Student: What are the two sequences?

Tutor: The target is a bacterial Gfo/Idh/MocA family oxidoreductase: MSKKIHVAIVGLGRVGGTFLKKLLASESKGIVIVAVAESNSDSPGIKLAKDNGIAAYEDVENLVEMGDKIDIIFELTGNMEARKSLRAAMVRTSNSHTVIAPEIMAFLIWDLVADGGELAVPERKQGY

The starting design is an 83-residue helical minibinder: SKYDKIIKIIKRLLKEYKLEDEEGAEESYNKIKDLVKKMKKKGSSSEGSITDLIIAIIRFMKYYNKKEQEEEEEEEEEEEEEE

Predicted structure:
Amino acid sequence: MSKKIHVAIVGLGRVGGTFLKKLLASESKGIVIVAVAESNSDSPGIKLAKDNGIAAYEDVENLVEMGDKIDIIFELTGNMEARKSLRAAMVRTSNSHTVIAPEIMAFLIWDLVADGGELAVPERKQGY
Amino acid sequence: SKYDKIIKIIKRLLKEYKLEDEEGAEESYNKIKDLVKKMKKKGSSSEGSITDLIIAIIRFMKYYNKKEQEEEEEEEEEEEEEE
Repeated sequence: MSKKIHVAIVGLGRVGGTFLKKLLASESKGIVIVAVAESNSDSPGIKLAKDNGIAAYEDVENLVEMGDKIDIIFELTGNMEARKSLRAAMVRTSNSHTVIAPEIMAFLIWDLVADGGELAVPERKQGY
Repeated sequence: SKYDKIIKIIKRLLKEYKLEDEEGAEESYNKIKDLVKKMKKKGSSSEGSITDLIIAIIRFMKYYNKKEQEEEEEEEEEEEEEE
């Protein structure tokens, strides 16, 4: 059984949308994006997620309901209260598995994937 | 290097909540250091090595998240007791 890291992204603005694009472009076989949440349904990141078969929700509660099927949630809104709310939701649902990662962790993963992954084609990022 | 940046940031997070006093967190940090050392020695990163490093970082972050939650719960209790 191959190792897979099941990833969810909250916030598909400038940072989260670029992170989503970077992960999809990497074609990494060890990372699977299982869901995204973005309150602005007009966000280009929502369309990108749907075009790639990724569940897209307006409410983070849908991610919470997925429970321990998600290994790590990247909270990329930059909102400390949103991070606190997600951590509290993990306690509320007795989820000791899912990690809530701040923006700095997304930047680290971004650098790793870009340099060490098998990047097929560099993509230009706009609107972020 | 990006590996040095990773170690620097993880070390900073380890100290932020005094997690170096937590045996599991310190062990997770040491695992990350070991993986980084191996990856630097090989000169390039394979997809499998990157996945292993991300898994190790996630394991570390479990301790960080637990401490964050404990600190937030303590703050909430203090606020409720002000009445």

Student: Where do they meet?

Tutor: The binder's first and third helices cover a hydrophobic patch that includes target Ile5, Val99, Met105, Leu108 and Leu112, flanked by target Lys3, Lys84 and Arg87. Every structure and binding outcome here is computed, not measured. Replacements are always in the binder, and the residues they contact are the target's. Each design is compared with the reference, the best so far.

Student: Take Ile6 to Val, Lys62 to Glu and Glu73 to Arg. Ile6 touches target Leu108 and Leu112, Lys62 touches His97 and Val99, and Glu73 grazes Val91. Is predicted binding up, down or flat?

Tutor: Down, in the prediction. Val6 keeps both partners and Arg73 finds none. Glu62 loses His97 and sits near target Asp71, so charge repulsion may contribute.

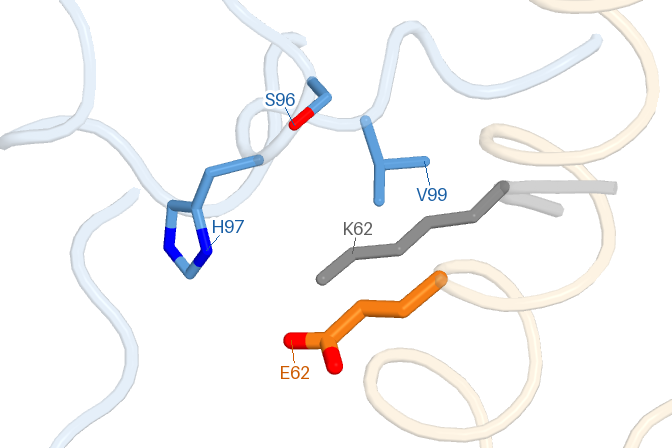
Lys62 to Glu near target Ser96, His97 and Val99, with the old side chain gray, the new one orange and target residues blue. These views use one predicted model apiece and draw its polar contacts as dashes; the description keeps to bonds found in a majority of the models.

Student: Next come Ser46 to Thr, Met61 to Trp and Glu73 to Trp. Ser46 has no steady partner, Met61 rests on target Val99 and Met105, and Glu73 skims Val91. Improvement or liability?

Tutor: A predicted liability. Trp61 meets target Ala101, Pro102 and Met105, and Trp73 meets Val91, but the binder shifts. The large rings may not fit the original pose.

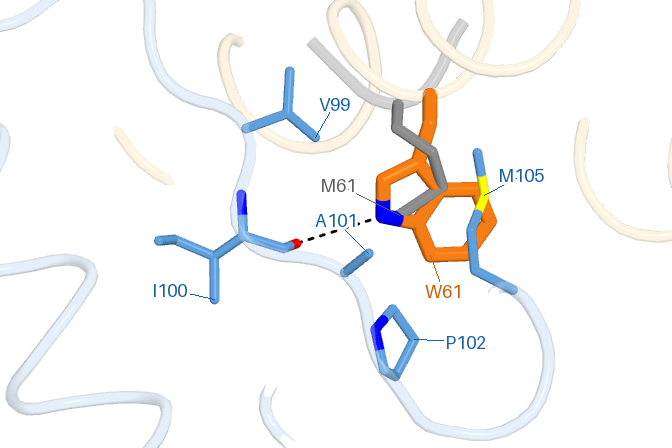
Met61 to Trp beside target Val99, Ala101, Pro102 and Met105.

Student: Is the design with Lys62 to Met, Gln69 to Arg and Glu73 to Leu predicted to bind better or worse? Lys62 lies against target His97 and Val99, Gln69 against Arg87 and Val91, and Glu73 just reaches Val91.

Tutor: Far worse than the reference, as modelled. The binder has no reliable placement, so contacts can't explain it. Added positive charge near target Arg87 is one suspect.

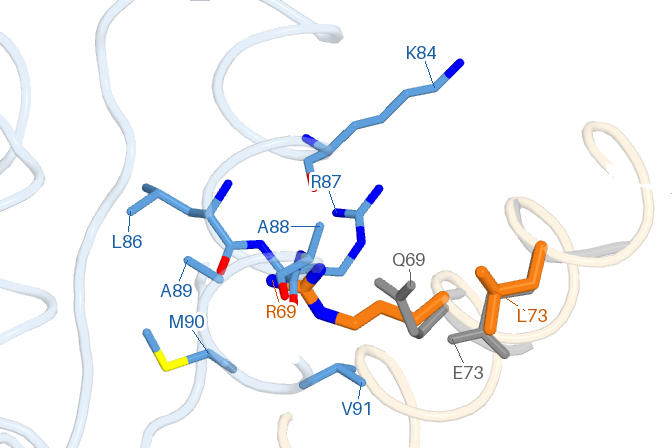
Gln69 to Arg and Glu73 to Leu, laid onto the reference pose near target Arg87 and Val91.

Student: Say whether Lys2 to Leu, Met61 to Ile and Asn65 to Arg hurt or help. Lys2 pairs with target Asp115, Met61 touches Val99 and Met105, and Asn65 hydrogen-bonds to the Ile100 backbone.

Tutor: They hurt predicted binding badly, leaving the pose uncertain. Leucine can't form that salt bridge, and arginine may be too long for that hydrogen bond, but the causes can't be separated.

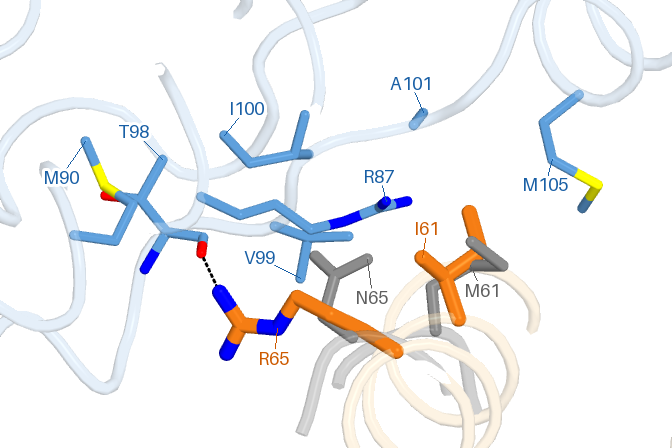
Asn65 to Arg and Met61 to Ile near target Val99, Ile100 and Met105.

Student: I'm tempted to skip Leu53 to Phe, Lys62 to Thr and Asn65 to Val. The originals contact target Leu112, His97 and Val99, and Ile100, respectively. Would I miss a gain in predicted binding?

Tutor: No, drop it; predicted binding falls steeply, with no trustworthy pose. Valine's side chain can't hydrogen-bond to the target backbone, which may be part of it.

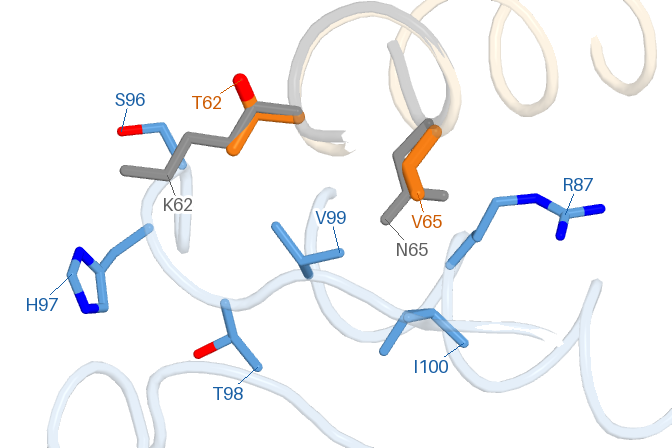
Asn65 to Val and Lys62 to Thr, laid onto the reference pose near target His97, Val99 and Ile100.

Student: Up, down or flat after Tyr3 to His, Glu47 to Arg and Glu68 to Ile? Tyr3 brushes target Leu112, Glu47 touches Lys29 and hydrogen-bonds to the Gly30 backbone, and Glu68 pairs with Arg83 and Arg87.

Tutor: Predicted binding is down. His3 still brushes target Leu112, Arg47 only grazes Glu27, and Ile68 touches Arg87 without a salt bridge. Both acids probably suited their positively charged surroundings.

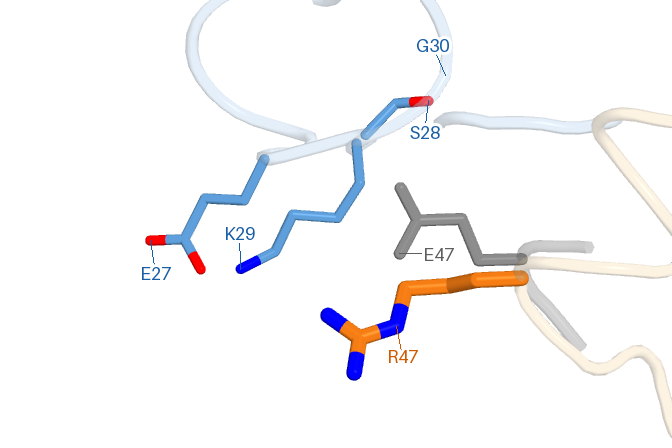
Glu47 to Arg beside the target loop from Glu27 to Gly30.

Student: Do Arg12 to Met, Met61 to Leu and Glu83 to Asn improve predicted binding, or are they a liability? Only Met61 has steady partners, target Val99 and Met105.

Tutor: They improve predicted binding, and this becomes the reference. Leu61 fits against target Val99, Ala101 and Pro102, while Asn83 touches nothing steadily. Met12 contacts target Arg124, as does binder Glu16 through a salt bridge, and binder Tyr64 reaches Pro102. Leucine may suit this spot better than bulky tryptophan or beta-branched isoleucine, though the credit is shared.

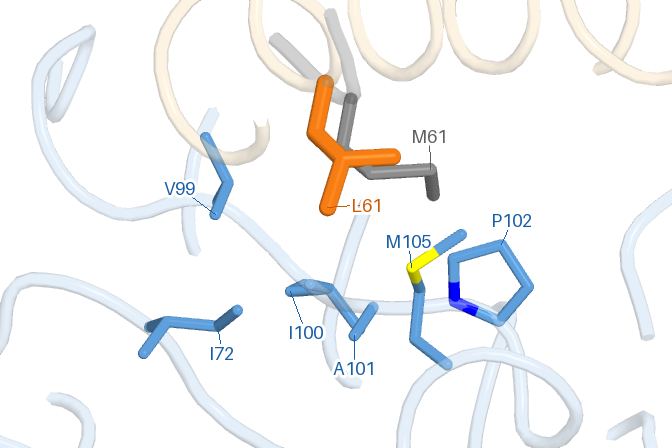
Met61 to Leu beside target Val99, Ala101 and Pro102.

Student: Would Thr51 to Leu with Glu72 to Asp be expected to bind better or worse? Thr51 touches target Ile5, and Glu72 touches Lys84 and pairs with Arg87.

Tutor: Better than the reference in the prediction, so both carry forward. Leu51 spans target Lys3, Ile5, Gly30 and Ile31, plausibly filling hydrophobic space that threonine left open. Asp72 keeps the same partners. Binder Glu47 also gains a hydrogen bond to target Ser28, and binder Glu75 pairs with Lys84.

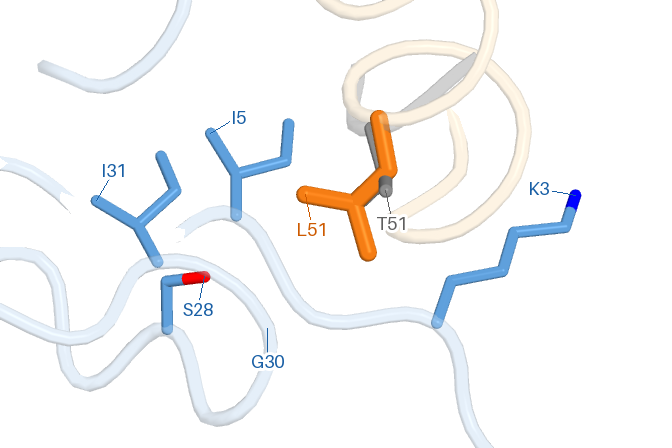
Thr51 to Leu among target Lys3, Ile5, Gly30 and Ile31.

Student: Do Ile9 to Val, Gly48 to Glu and Ala56 to Leu hurt or help? Ile9 sits on target Ile104 and Leu108, Gly48 hardly reaches Lys3, and Ala56 has no steady partner.

Tutor: They help predicted binding, giving a new reference. Val9 keeps both contacts, Leu56 makes none, and Glu48 forms a salt bridge with target Lys3. That pairing is a likely contributor, and glutamate also favors a helix more than glycine does.

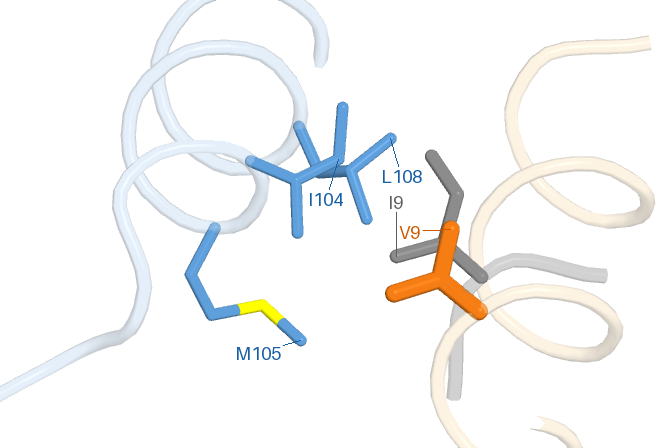
Ile9 to Val beside target Ile104, Met105 and Leu108.

Student: Would I miss a better predicted binder by dropping Glu47 to Asp, Tyr64 to Phe and Gln69 to Arg? Glu47 hydrogen-bonds to target Ser28 and Gly30, Tyr64 rests on Pro102, and Gln69 on Val91.

Tutor: No, predicted binding declines. Phe64 and Arg69 keep those contacts, but Asp47 touches target Lys29 and makes neither hydrogen bond. Aspartate may be too short.

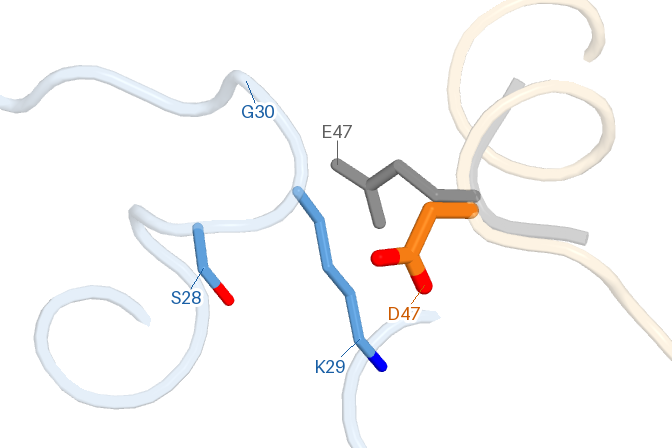
Glu47 to Asp near target Ser28, Lys29 and Gly30.

Student: Now Ile55 to Arg with Tyr64 to Phe, where the originals touch target Ile5 and Pro102. Up, down or flat?

Tutor: Down, as computed. Both contacts persist, and Arg55 hydrogen-bonds to the backbone of target Lys3. However, binder Glu48 and Asp52 lose their salt bridges to that lysine, perhaps disturbed by the added positive charge.

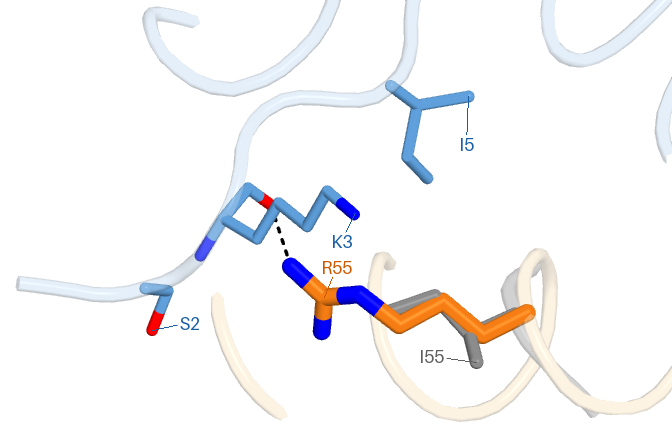
Ile55 to Arg near target Ser2, Lys3 and Ile5.

Student: Is Lys5 to Phe with Ile10 to Leu an improvement or a liability? Lys5 skims target Leu108 and Asp111, and Ile10 leans on Met105.

Tutor: A liability, the prediction says. Phe5 gains packing against target Ile104 and Leu108, but Leu10 hardly reaches Met105, and binder Leu13 loses Pro102. The new contact may not repay the looser fit further along the helix.

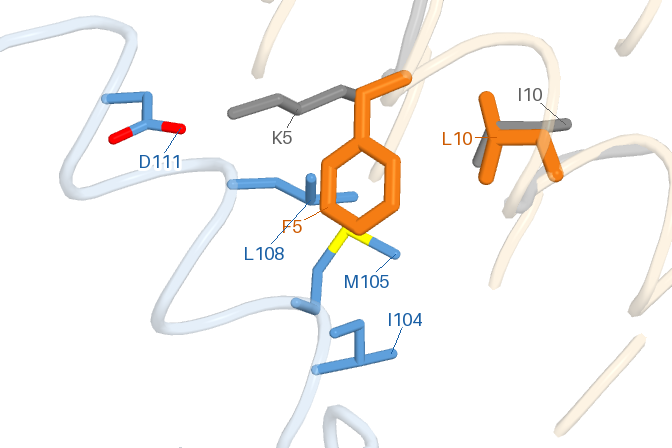
Lys5 to Phe and Ile10 to Leu near target Ile104, Met105 and Leu108.

Student: Is Lys31 to Arg with Glu47 to Asp predicted to bind better or worse? Lys31 has no steady target contact, while Glu47 holds Ser28 and the Gly30 backbone.

Tutor: Worse than the reference, as modelled. Arg31 stays off the target, Asp47 only grazes Ser28 and Lys29, and binder Leu51 loses target Ile31. With the other replacement outside the interface, glutamate's reach looks important.

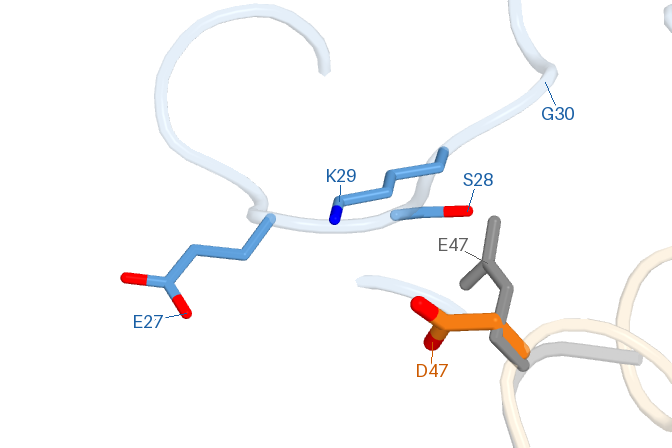
Glu47 to Asp alongside target Glu27, Ser28, Lys29 and Gly30.

Student: Say whether Lys15 to Asp, Val36 to Ala and Asp52 to Lys hurt or help. Only Asp52 engages the target, pairing with Lys3.

Tutor: They hurt predicted binding. None of the new residues makes steady contact, and binder Glu48 loses target Lys3 too. The charge reversal at 52 is the likeliest cause, though effects on the binder's fold remain possible.

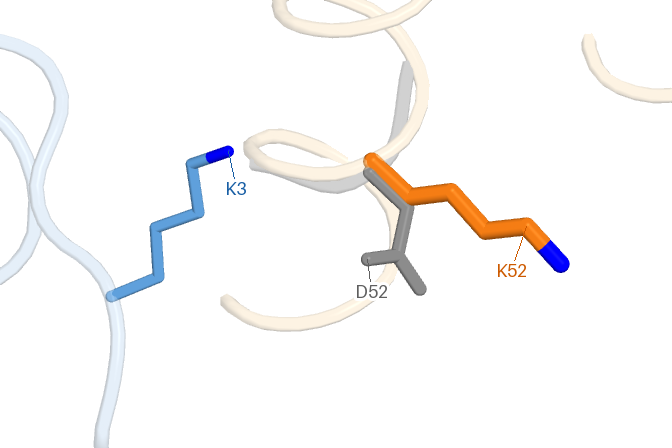
Asp52 to Lys near target Lys3.

Student: I'm tempted to leave out Asp52 to Ile with Ile54 to Val. Asp52 pairs with target Lys3, and Ile54 sits against Ile5 and Ile109. Would I miss a predicted improvement?

Tutor: No, drop it; predicted binding falls sharply. Val54 keeps both partners, but Ile52 has none. Binder Glu48 loses its salt bridge and Glu47 both hydrogen bonds, suggesting that these polar contacts support one another.

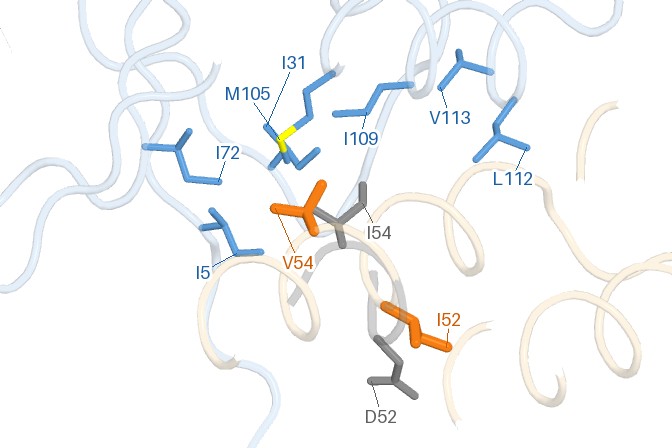
Ile54 to Val and Asp52 to Ile, with target Ile5, Ile31 and Ile109.

Student: What about Lys2 to Asn with Glu48 to Tyr? Lys2 touches target Asp111, and Glu48 pairs with Lys3. Up, down or flat?

Tutor: Down, in the prediction. Both new residues make only glancing contact with those partners. Losing complementary charge at both places could explain it.

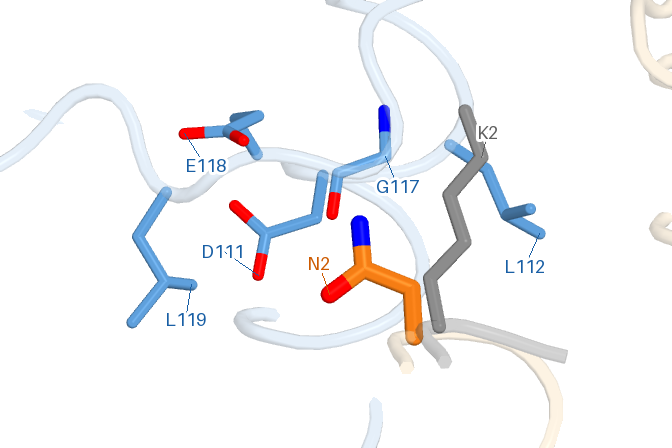
Lys2 to Asn near target Asp111 and Leu112.

Student: Do Glu48 to Gln, Tyr64 to Asn and Glu68 to Arg improve modelled binding, or are they a liability? The originals engage target Lys3, Pro102 and Arg87, respectively, both acids through salt bridges.

Tutor: A large predicted liability. Gln48 only brushes target Ser2 and Lys3, Asn64 loses Pro102, and Arg68 puts positive charge beside Arg87. Binder Asp52 also loses its salt bridge. Any of these could contribute.

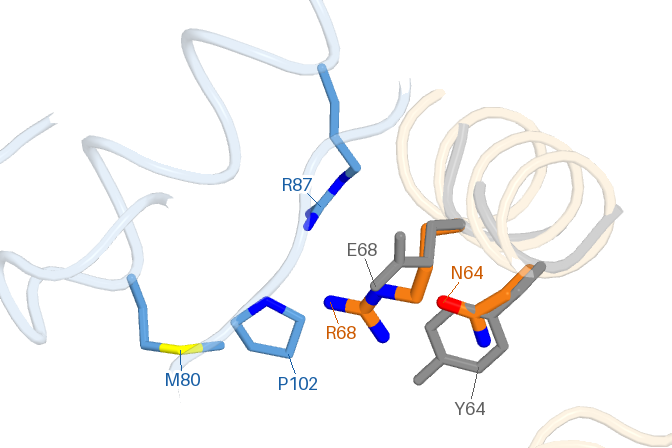
Glu68 to Arg and Tyr64 to Asn near target Met80, Arg87 and Pro102.

Student: Would Ile55 to Ala with Asn65 to Tyr be expected to bind better or worse? Ile55 touches target Ile5, while Asn65 touches Val99 and Ile100 and hydrogen-bonds to the latter's backbone.

Tutor: Far worse than the reference, as computed. Ala55 scarcely reaches target Ile5. Tyr65 contacts Arg87, Val99 and Ile100 but lacks the hydrogen bond, and binder Ile58 loses Val99. Asparagine's small amide seems hard to replace, although it never changes alone.

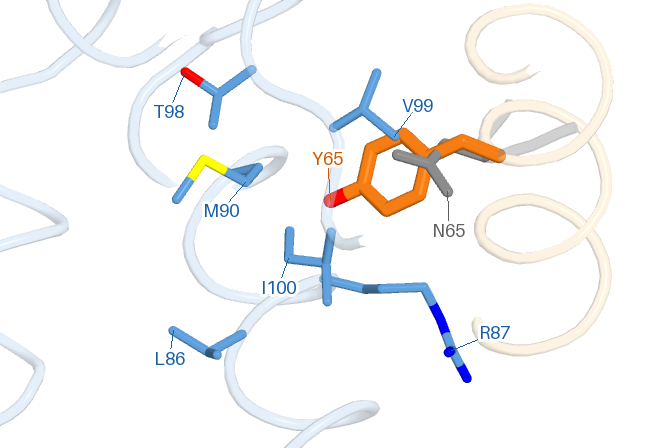
Asn65 to Tyr among target Arg87, Val99 and Ile100.

Student: Which design is best overall?

Tutor: The one carrying Val9, Met12, Glu48, Leu51, Leu56, Leu61, Asp72 and Asn83. It has a confidently modelled interface and is predicted to bind far better than the start: SKYDKIIKVIKMLLKEYKLEDEEGAEESYNKIKDLVKKMKKKGSSSEESILDLIILIIRFLKYYNKKEQEEDEEEEEEEEEEN

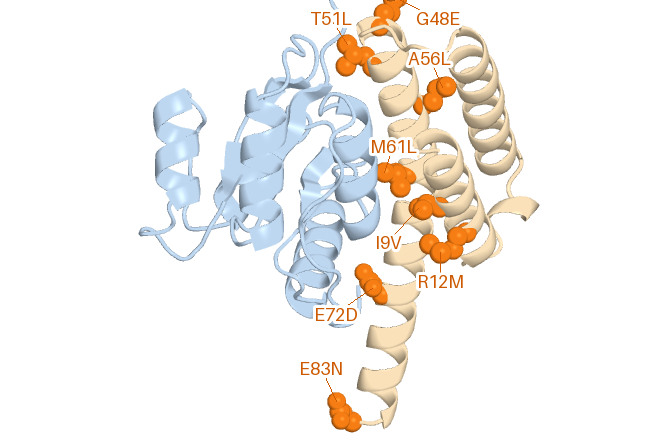
The final complex, with the target pale blue, the binder pale orange and side chains that differ from the start as orange spheres.

Student: So what does this target want?

Tutor: The predictions favor an aliphatic center. Binder Leu51, Ile54 and Ile55 cover target Ile5, while Ile58 and Leu61 cover Val99. Binder Ile6, Val9 and Ile10 meet the target helix running from Ile104 to Leu112, and Tyr64 rests on Pro102.

Around that center, they favor glutamate at binder position 47 for target Ser28 and Gly30, and asparagine at 65 for the Ile100 backbone. They also favor acids at binder 48 and 52 for target Lys3, and at 68, 72 and 75 for Arg87 and Lys84.

They disfavor positive charge facing those basic residues, acid at binder 62, a shorter side chain at 47, tryptophan at 61, and trading hydrogen bonds or salt bridges for hydrophobic bulk. Because the replacements come in groups, each preference is an inference.